User: The target is a glutathione transferase from Diphyllobothriidae: MSSDEVQHLKEGDPEPTVNPDKFTLYDMHFCPFCQRVRYTLDYHQIPYDRILISPDSKPSWYLQRNSSGRVPLLLYKNEKHIQSNDIMKFVDEFKGTEASLLNVCGEEGFKKALDLASSIAHSRYKLCYTPDATKADADALKASLSNIDKAIMGPYLMGEELSLADLALFPFLNAWDIMMSRVLKVDSASGDSVETVASQWPNVVKYHQLMSQKPYIMKTAFHDNAFAEFLDTQMAKRPAVKS

The starting design is a 94-residue minibinder: SLEADESPAERFLAVVRRAQKAAGIPQADQDYALNFLAEEIPDDEAAAELLADKGNAGKLYSYLGRYFVERLLNTPDDDPDLVALRRILRAYRR

Co-folded model of the target and the binder:
């Protein structure tokens, strides 16, 4: 399978039929908050429909369902669930507590993962999505990666077993090679290759390799070249900051 | 009521989005920033605490994006939460 081209619905496109007895995820393919929810659904093998919302031209029928316009939104039995961290907990317990990944890490471990994801997300966004990233932004990313490297207990974030903490953090480590190349772009002293830069965080590299191969990660994974093209369009929409 | 389905923090997030829109910030940048804020602000008490501590200014500046903060600081909206937000961000400006 070479790629799954996924069409994002825009204003003017009709809303697909929603089956209230099935999970429906209002989604954006490259959004890490949506990835958290997809990973949790796919880990638990819960069937769901995806309705992809264009970030640039959100349909009015979506804004009627969610006036904030943000994704993810999970719909089930006409009940709306928002905020990726809350949706993950809802999905994780849907088939009962015995399979719960939250029980493996506890609330404290889950909060730790949310904090780590938040810490890298700021610098990752700056480096990947904006034309005005600087060496200082790369230094912030490196500091976040060093903290994540120290926090990984191994093989998973919280130890020997996969937990909900892993599904919360991993979306922000996706597109690893792109992130490393953006570090090199603003700080060529970081190394002479993606691999050289990445070698500073051996636990993160090992962790990323482990998680990338999981069926529930791979099922809706994007290709790096598709993400790079998406990022190019996003950077073109943002004027450079003048000094 | 129409507001029964919204998260506890959605009023504050709606105020921030209104300012982002008035500032001409692209919608995708609005959404990304609000997703971070929503993780930090599970309820109204968390929103009040975020706005009360000037130590949060660097985080807020990072979430909102450097090249958009100047636009946000110049919006005319006088909602008390937005006034508090701008006060914190102005105090952080070097």

Where do they meet?

Expert: The binder's helix 2 lies against target F33, A121 and Y125, with acidic side chains reaching target R36, K58 and R238. Helices 1 and 5 add flanking contacts. None of these binders has been made or tested; all structures and binding effects are predictions.

User: Does F36W leave the binder's affinity intact?

Expert: No, predicted affinity drops sharply. Binder F36, in helix 2, rests against target F33 and A121. Tryptophan may be too bulky there, but the mutant has no reliable pose to inspect.

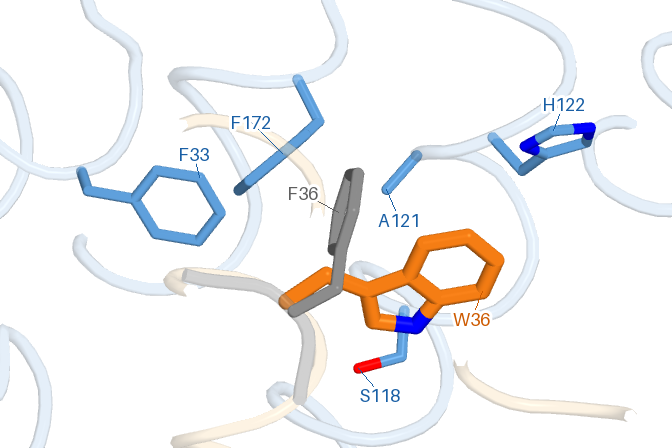
F36W near target F33 and A121, with the old side chain gray, the new one orange and target residues blue. Throughout, dashed lines are the polar contacts of just the one model drawn; the description keeps to bonds found in a majority of the models.

User: With D29Q+F36W, does the binder become less sticky toward the target?

Expert: Yes, it is predicted to be less sticky. Besides replacing the phenylalanine, this removes a helix 2 aspartate that pairs with target R238 and hydrogen-bonds to target Y125. The pose is too uncertain to show what either new residue does.

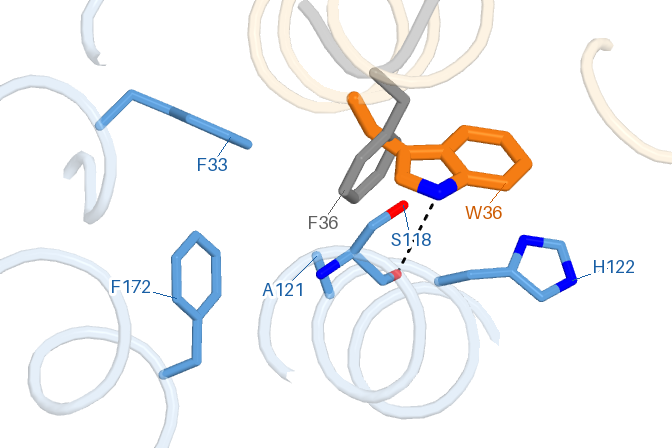
The F36W change beside target F33, A121 and H122.

User: Would E39P be preferred over the parent for engaging the target?

Expert: No, the parent is predicted to bind far better. Binder E39 forms a salt bridge with target R36. Proline removes the charge and may distort helix 2, though no dependable pose emerges.

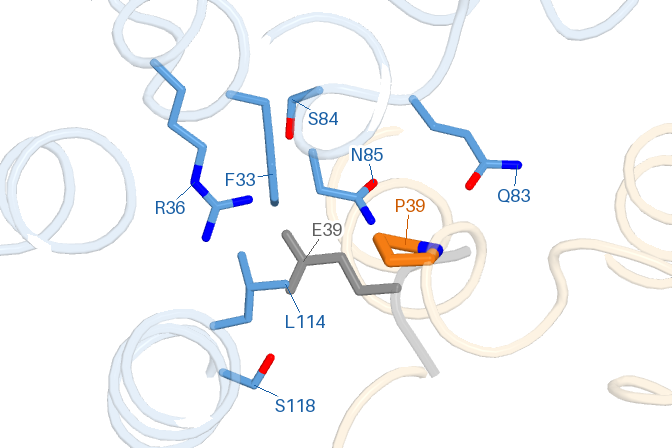
E39P near target F33, R36 and Q83.

User: Does Q27G+N74E make the association less stable?

Expert: No, the modelled association becomes more stable, and this mutant becomes the parent. Binder Q27 leans on target K58, whereas glycine hydrogen-bonds through its backbone to target D56. The pose shifts, bringing binder A28 against target P55. In helix 5, N74 has no lasting contact, and glutamate only grazes target K242 and S243. Glycine may let helix 2 settle closer, but neither change is isolated.

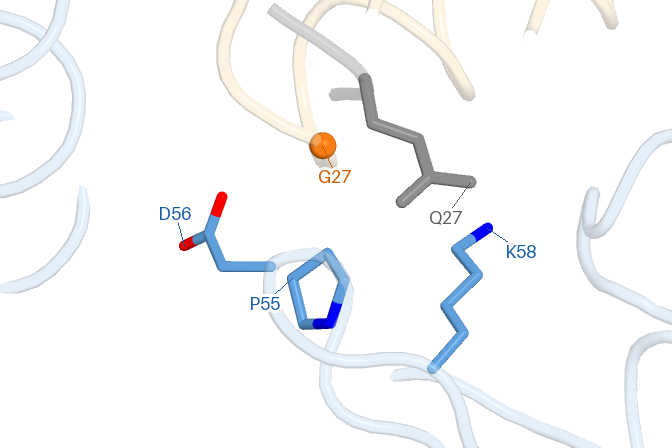
Q27G beside target P55, D56 and K58.

User: Does D29Q leave affinity intact?

Expert: No, predicted affinity actually increases, and the change is kept. Glutamine gives up the salt bridge to target R238 but stays against target Y125 and hydrogen-bonds to the backbone of target Y129 and Q234. Unlike aspartate, its amide can donate hydrogen bonds, which probably suits this spot.

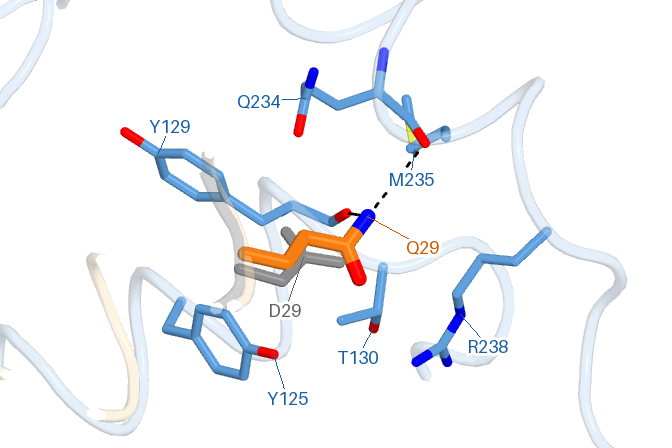
D29Q among target Y125, Y129, Q234 and R238.

User: With A38M, does the binder become less sticky?

Expert: Yes, much less sticky in the prediction. Either helix 2 residue only brushes target R70 and Q83, but binder Q29 loses its hydrogen bond to target Y129, and binder N35 its packing against target R70. The longer side chain may unsettle the helix's fit.

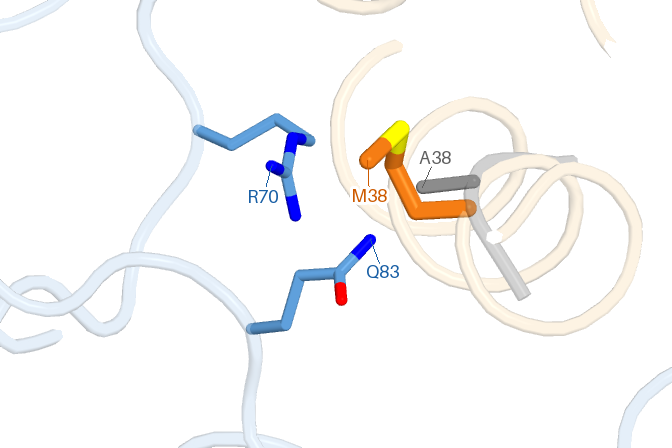
A38M near target R70 and Q83.

User: Would E10D be preferred over the parent?

Expert: No, the parent is expected to bind better. Binder E10, in helix 1, pairs with target R70. Aspartate keeps the charge but seems too short to reach, and merely skims target S67.

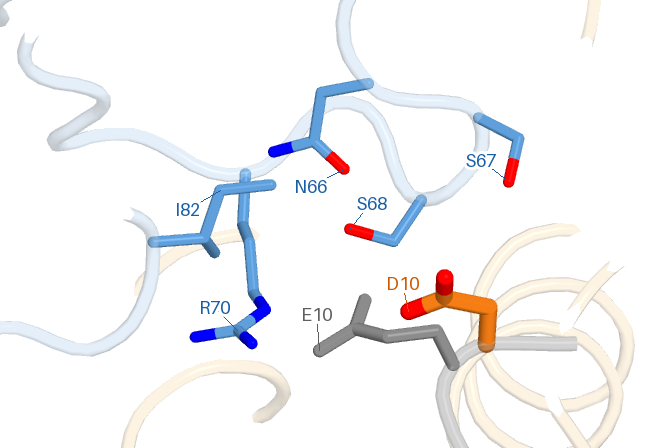
E10D near target S67 and R70.

User: Does A14R make the association less stable?

Expert: No, computed stability is about the same, so the parent stays. Both helix 1 residues touch target S67. New hydrogen bonds elsewhere may offset the loss of the salt bridge from binder E10 to target R70.

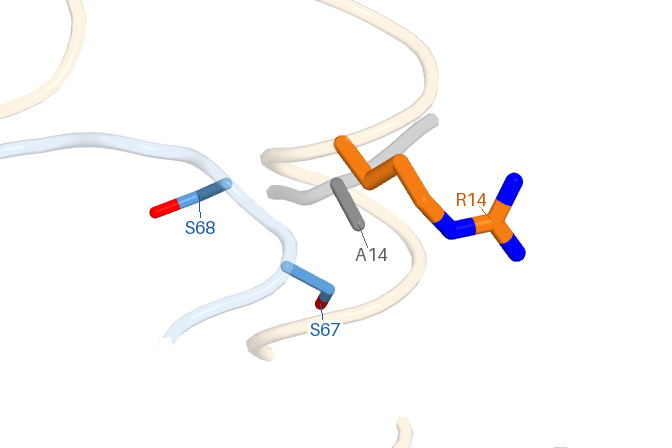
A14R beside target S67 and S68.

User: Does D5L leave affinity intact?

Expert: Yes, predicted affinity is intact, though the change is not kept. Binder D5, in a loop, hardly reaches target S67, and leucine makes no consistent contact, so the position looks peripheral.

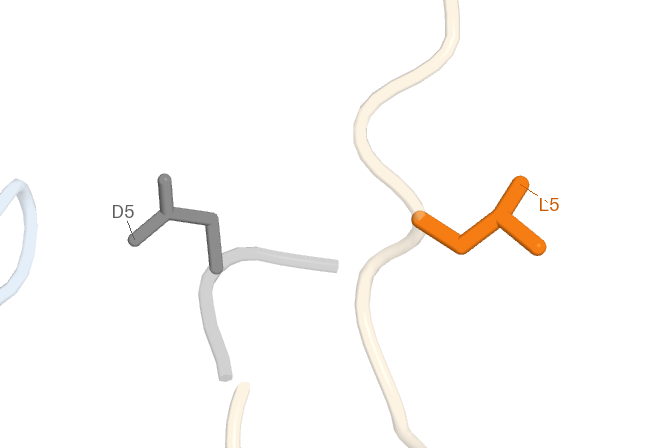
D5L, with the old binder laid onto the new pose and no target residue close enough to draw.

User: With A14Y+Y32E, does the binder become less sticky?

Expert: Yes, it is modelled as far less sticky. Binder Y32, in helix 2, nestles among target P32, A121, Y125 and Y129 and hydrogen-bonds to the A121 backbone. Glutamate keeps only target P32 and Y129, while binder position 14 still touches target S67. A charge replacing a ring in this largely nonpolar patch is the likely cost, though the changes are not separated.

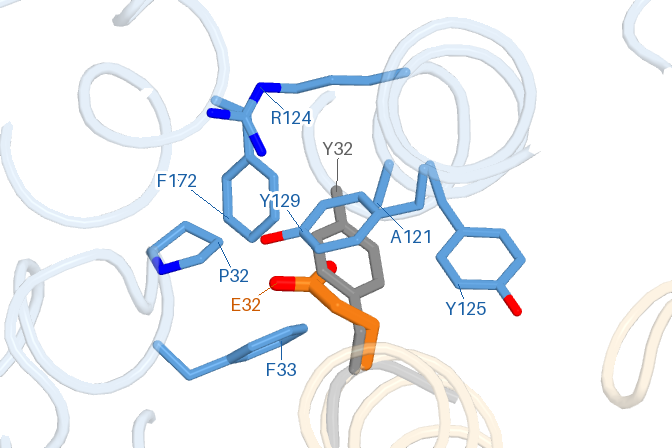
Y32E among target P32, A121, Y125 and Y129.

User: Would A33L be preferred over the parent?

Expert: Yes, it is predicted to bind far better and becomes the parent. Binder A33, in helix 2, makes no steady contact, whereas leucine reaches target Y125. Covering that ring with a nonpolar side chain plausibly drives the gain. Hydrogen bonds to target S68, S118 and K126 also appear, although binder E10 loses its salt bridge.

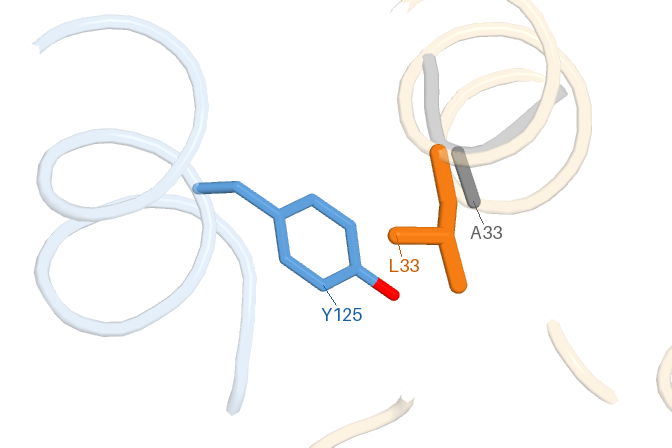
A33L beside target Y125.

User: Does N35D make the association less stable?

Expert: No, predicted stability is about the same, and the parent stays. Binder N35, in helix 2, hydrogen-bonds to target R70 and the V71 backbone. Aspartate forms a salt bridge with that arginine instead, apparently an even trade, and both residues lie against target F33.

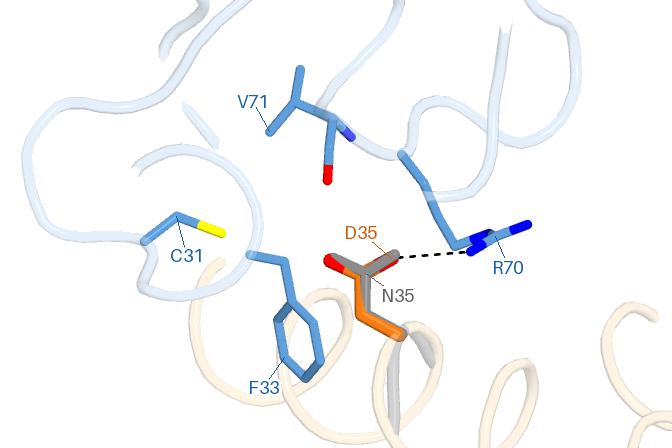
N35D near target F33, R70 and V71.

User: Does Q29V+L34M leave affinity intact?

Expert: No, computed affinity drops. Valine still touches target Y125 and Y129, but the glutamine's hydrogen bonds to target Y129 and Q234 are gone. Further along helix 2, methionine rests on target R70 as leucine does. The lost bonds are a plausible cause, but L34M may contribute.

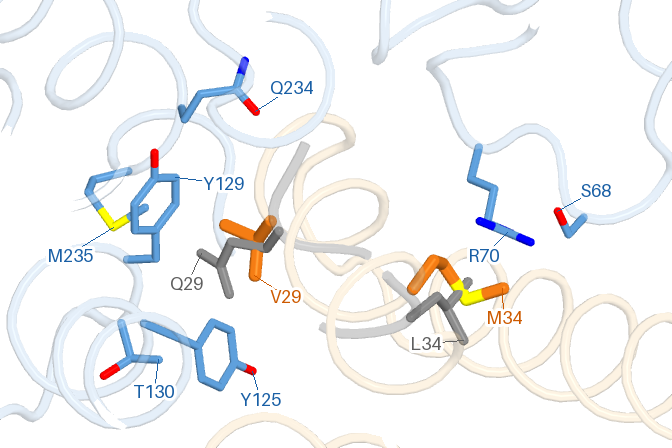
Q29V+L34M with target R70, Y125, Y129 and Q234.

User: With Y67H, does the binder become less sticky?

Expert: Yes, it is predicted to be much less sticky. Both rings at this helix 5 position sit against target T130 and P131, so the contacts do not explain the loss.

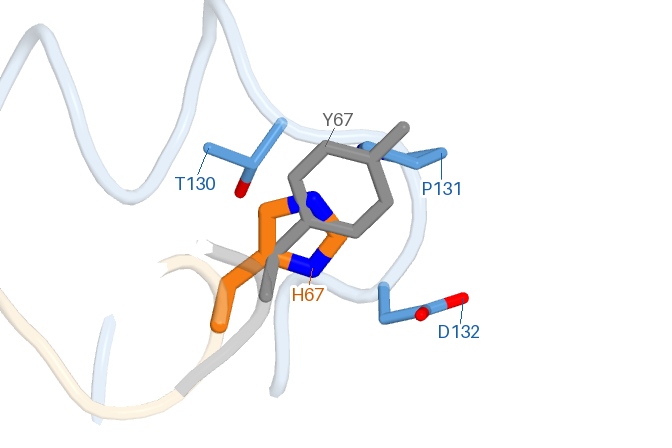
Y67H beside target T130, P131 and D132.

User: Would E39P+Y67F be preferred over the parent?

Expert: No, the parent is expected to bind far better. Proline loses the salt bridge to target R36, phenylalanine meets target Y125 instead of T130 and P131, and binder P26 and A28 let go of target Q234. E39P alone does badly in the starting design, so it may account for much of this; the effect of Y67F alone is unknown.

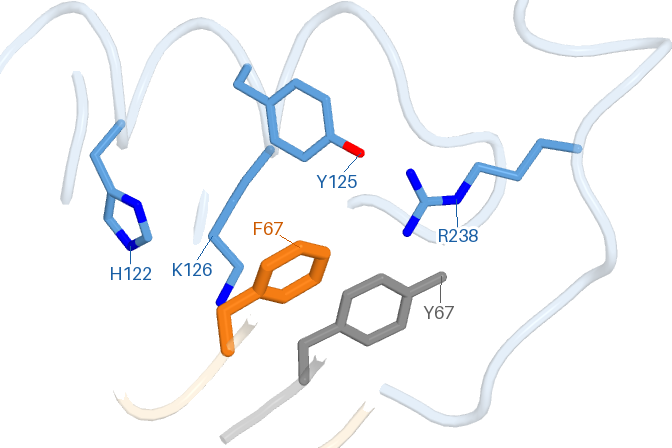
Y67F near target H122, Y125 and K126, with the old binder laid onto the new pose.

User: Does L13W make the association less stable?

Expert: Yes, the modelled association becomes less stable. Binder L13, in helix 1, only grazes target R70, and tryptophan finds no steady partner. So small a difference in contact leaves the cause unclear.

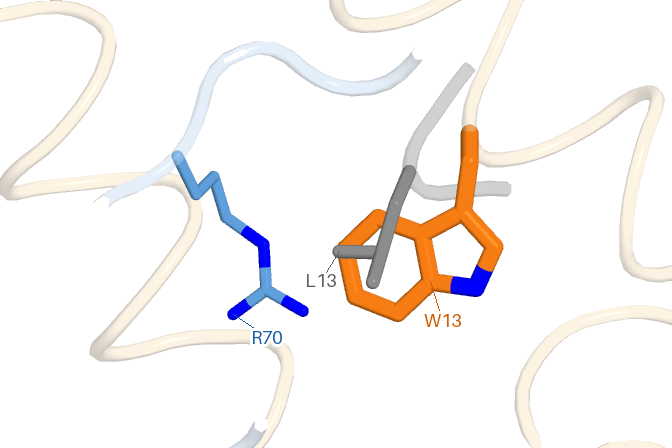
L13W near target R70.

User: Does D31N leave affinity intact?

Expert: No, predicted affinity drops. Binder D31, in helix 2, forms a salt bridge with target K58. Neutral asparagine instead touches target M28 and R70 and hydrogen-bonds to the target's V71 backbone, which apparently does not make up for the lost charge pair.

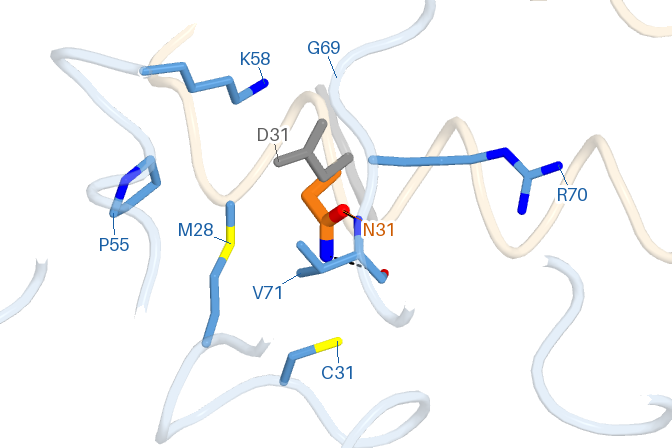
D31N among target M28, K58, R70 and V71.

User: Which design is best overall?

Expert: The one carrying Q27G+D29Q+A33L+N74E, which has a confidently modelled interface and is predicted to bind far better than the start: SLEADESPAERFLAVVRRAQKAAGIPGAQQDYLLNFLAEEIPDDEAAAELLADKGNAGKLYSYLGRYFVERLLETPDDDPDLVALRRILRAYRR

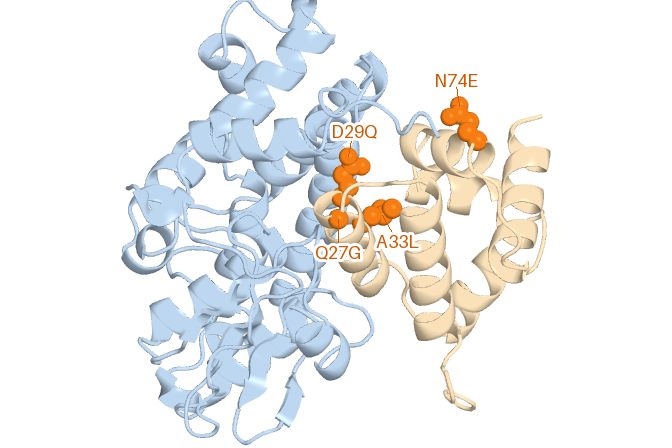
The final complex, with the target pale blue, the binder pale orange and side chains that differ from the start as orange spheres.

User: What does this target want from a binder?

Expert: The predictions favor an interface carried by helix 2. Around target Y125 and Y129, they favor a hydrogen-bonding glutamine at binder position 29, a nonpolar leucine at 33 and probably tyrosine at 32. Acidic residues at 31 and 39 suit target K58 and R36, while binder position 35 accepts asparagine or aspartate. Binder G27 and E74 are favored as a pair. On the flanks, glutamate is preferred to aspartate at 10, and tyrosine to histidine at 67.

The predictions disfavor extra bulk at binder positions 13, 36 and 38, where leucine, phenylalanine and alanine do better. They also argue against proline at 39, removing the charge at 31 and, less certainly, adding one at 32.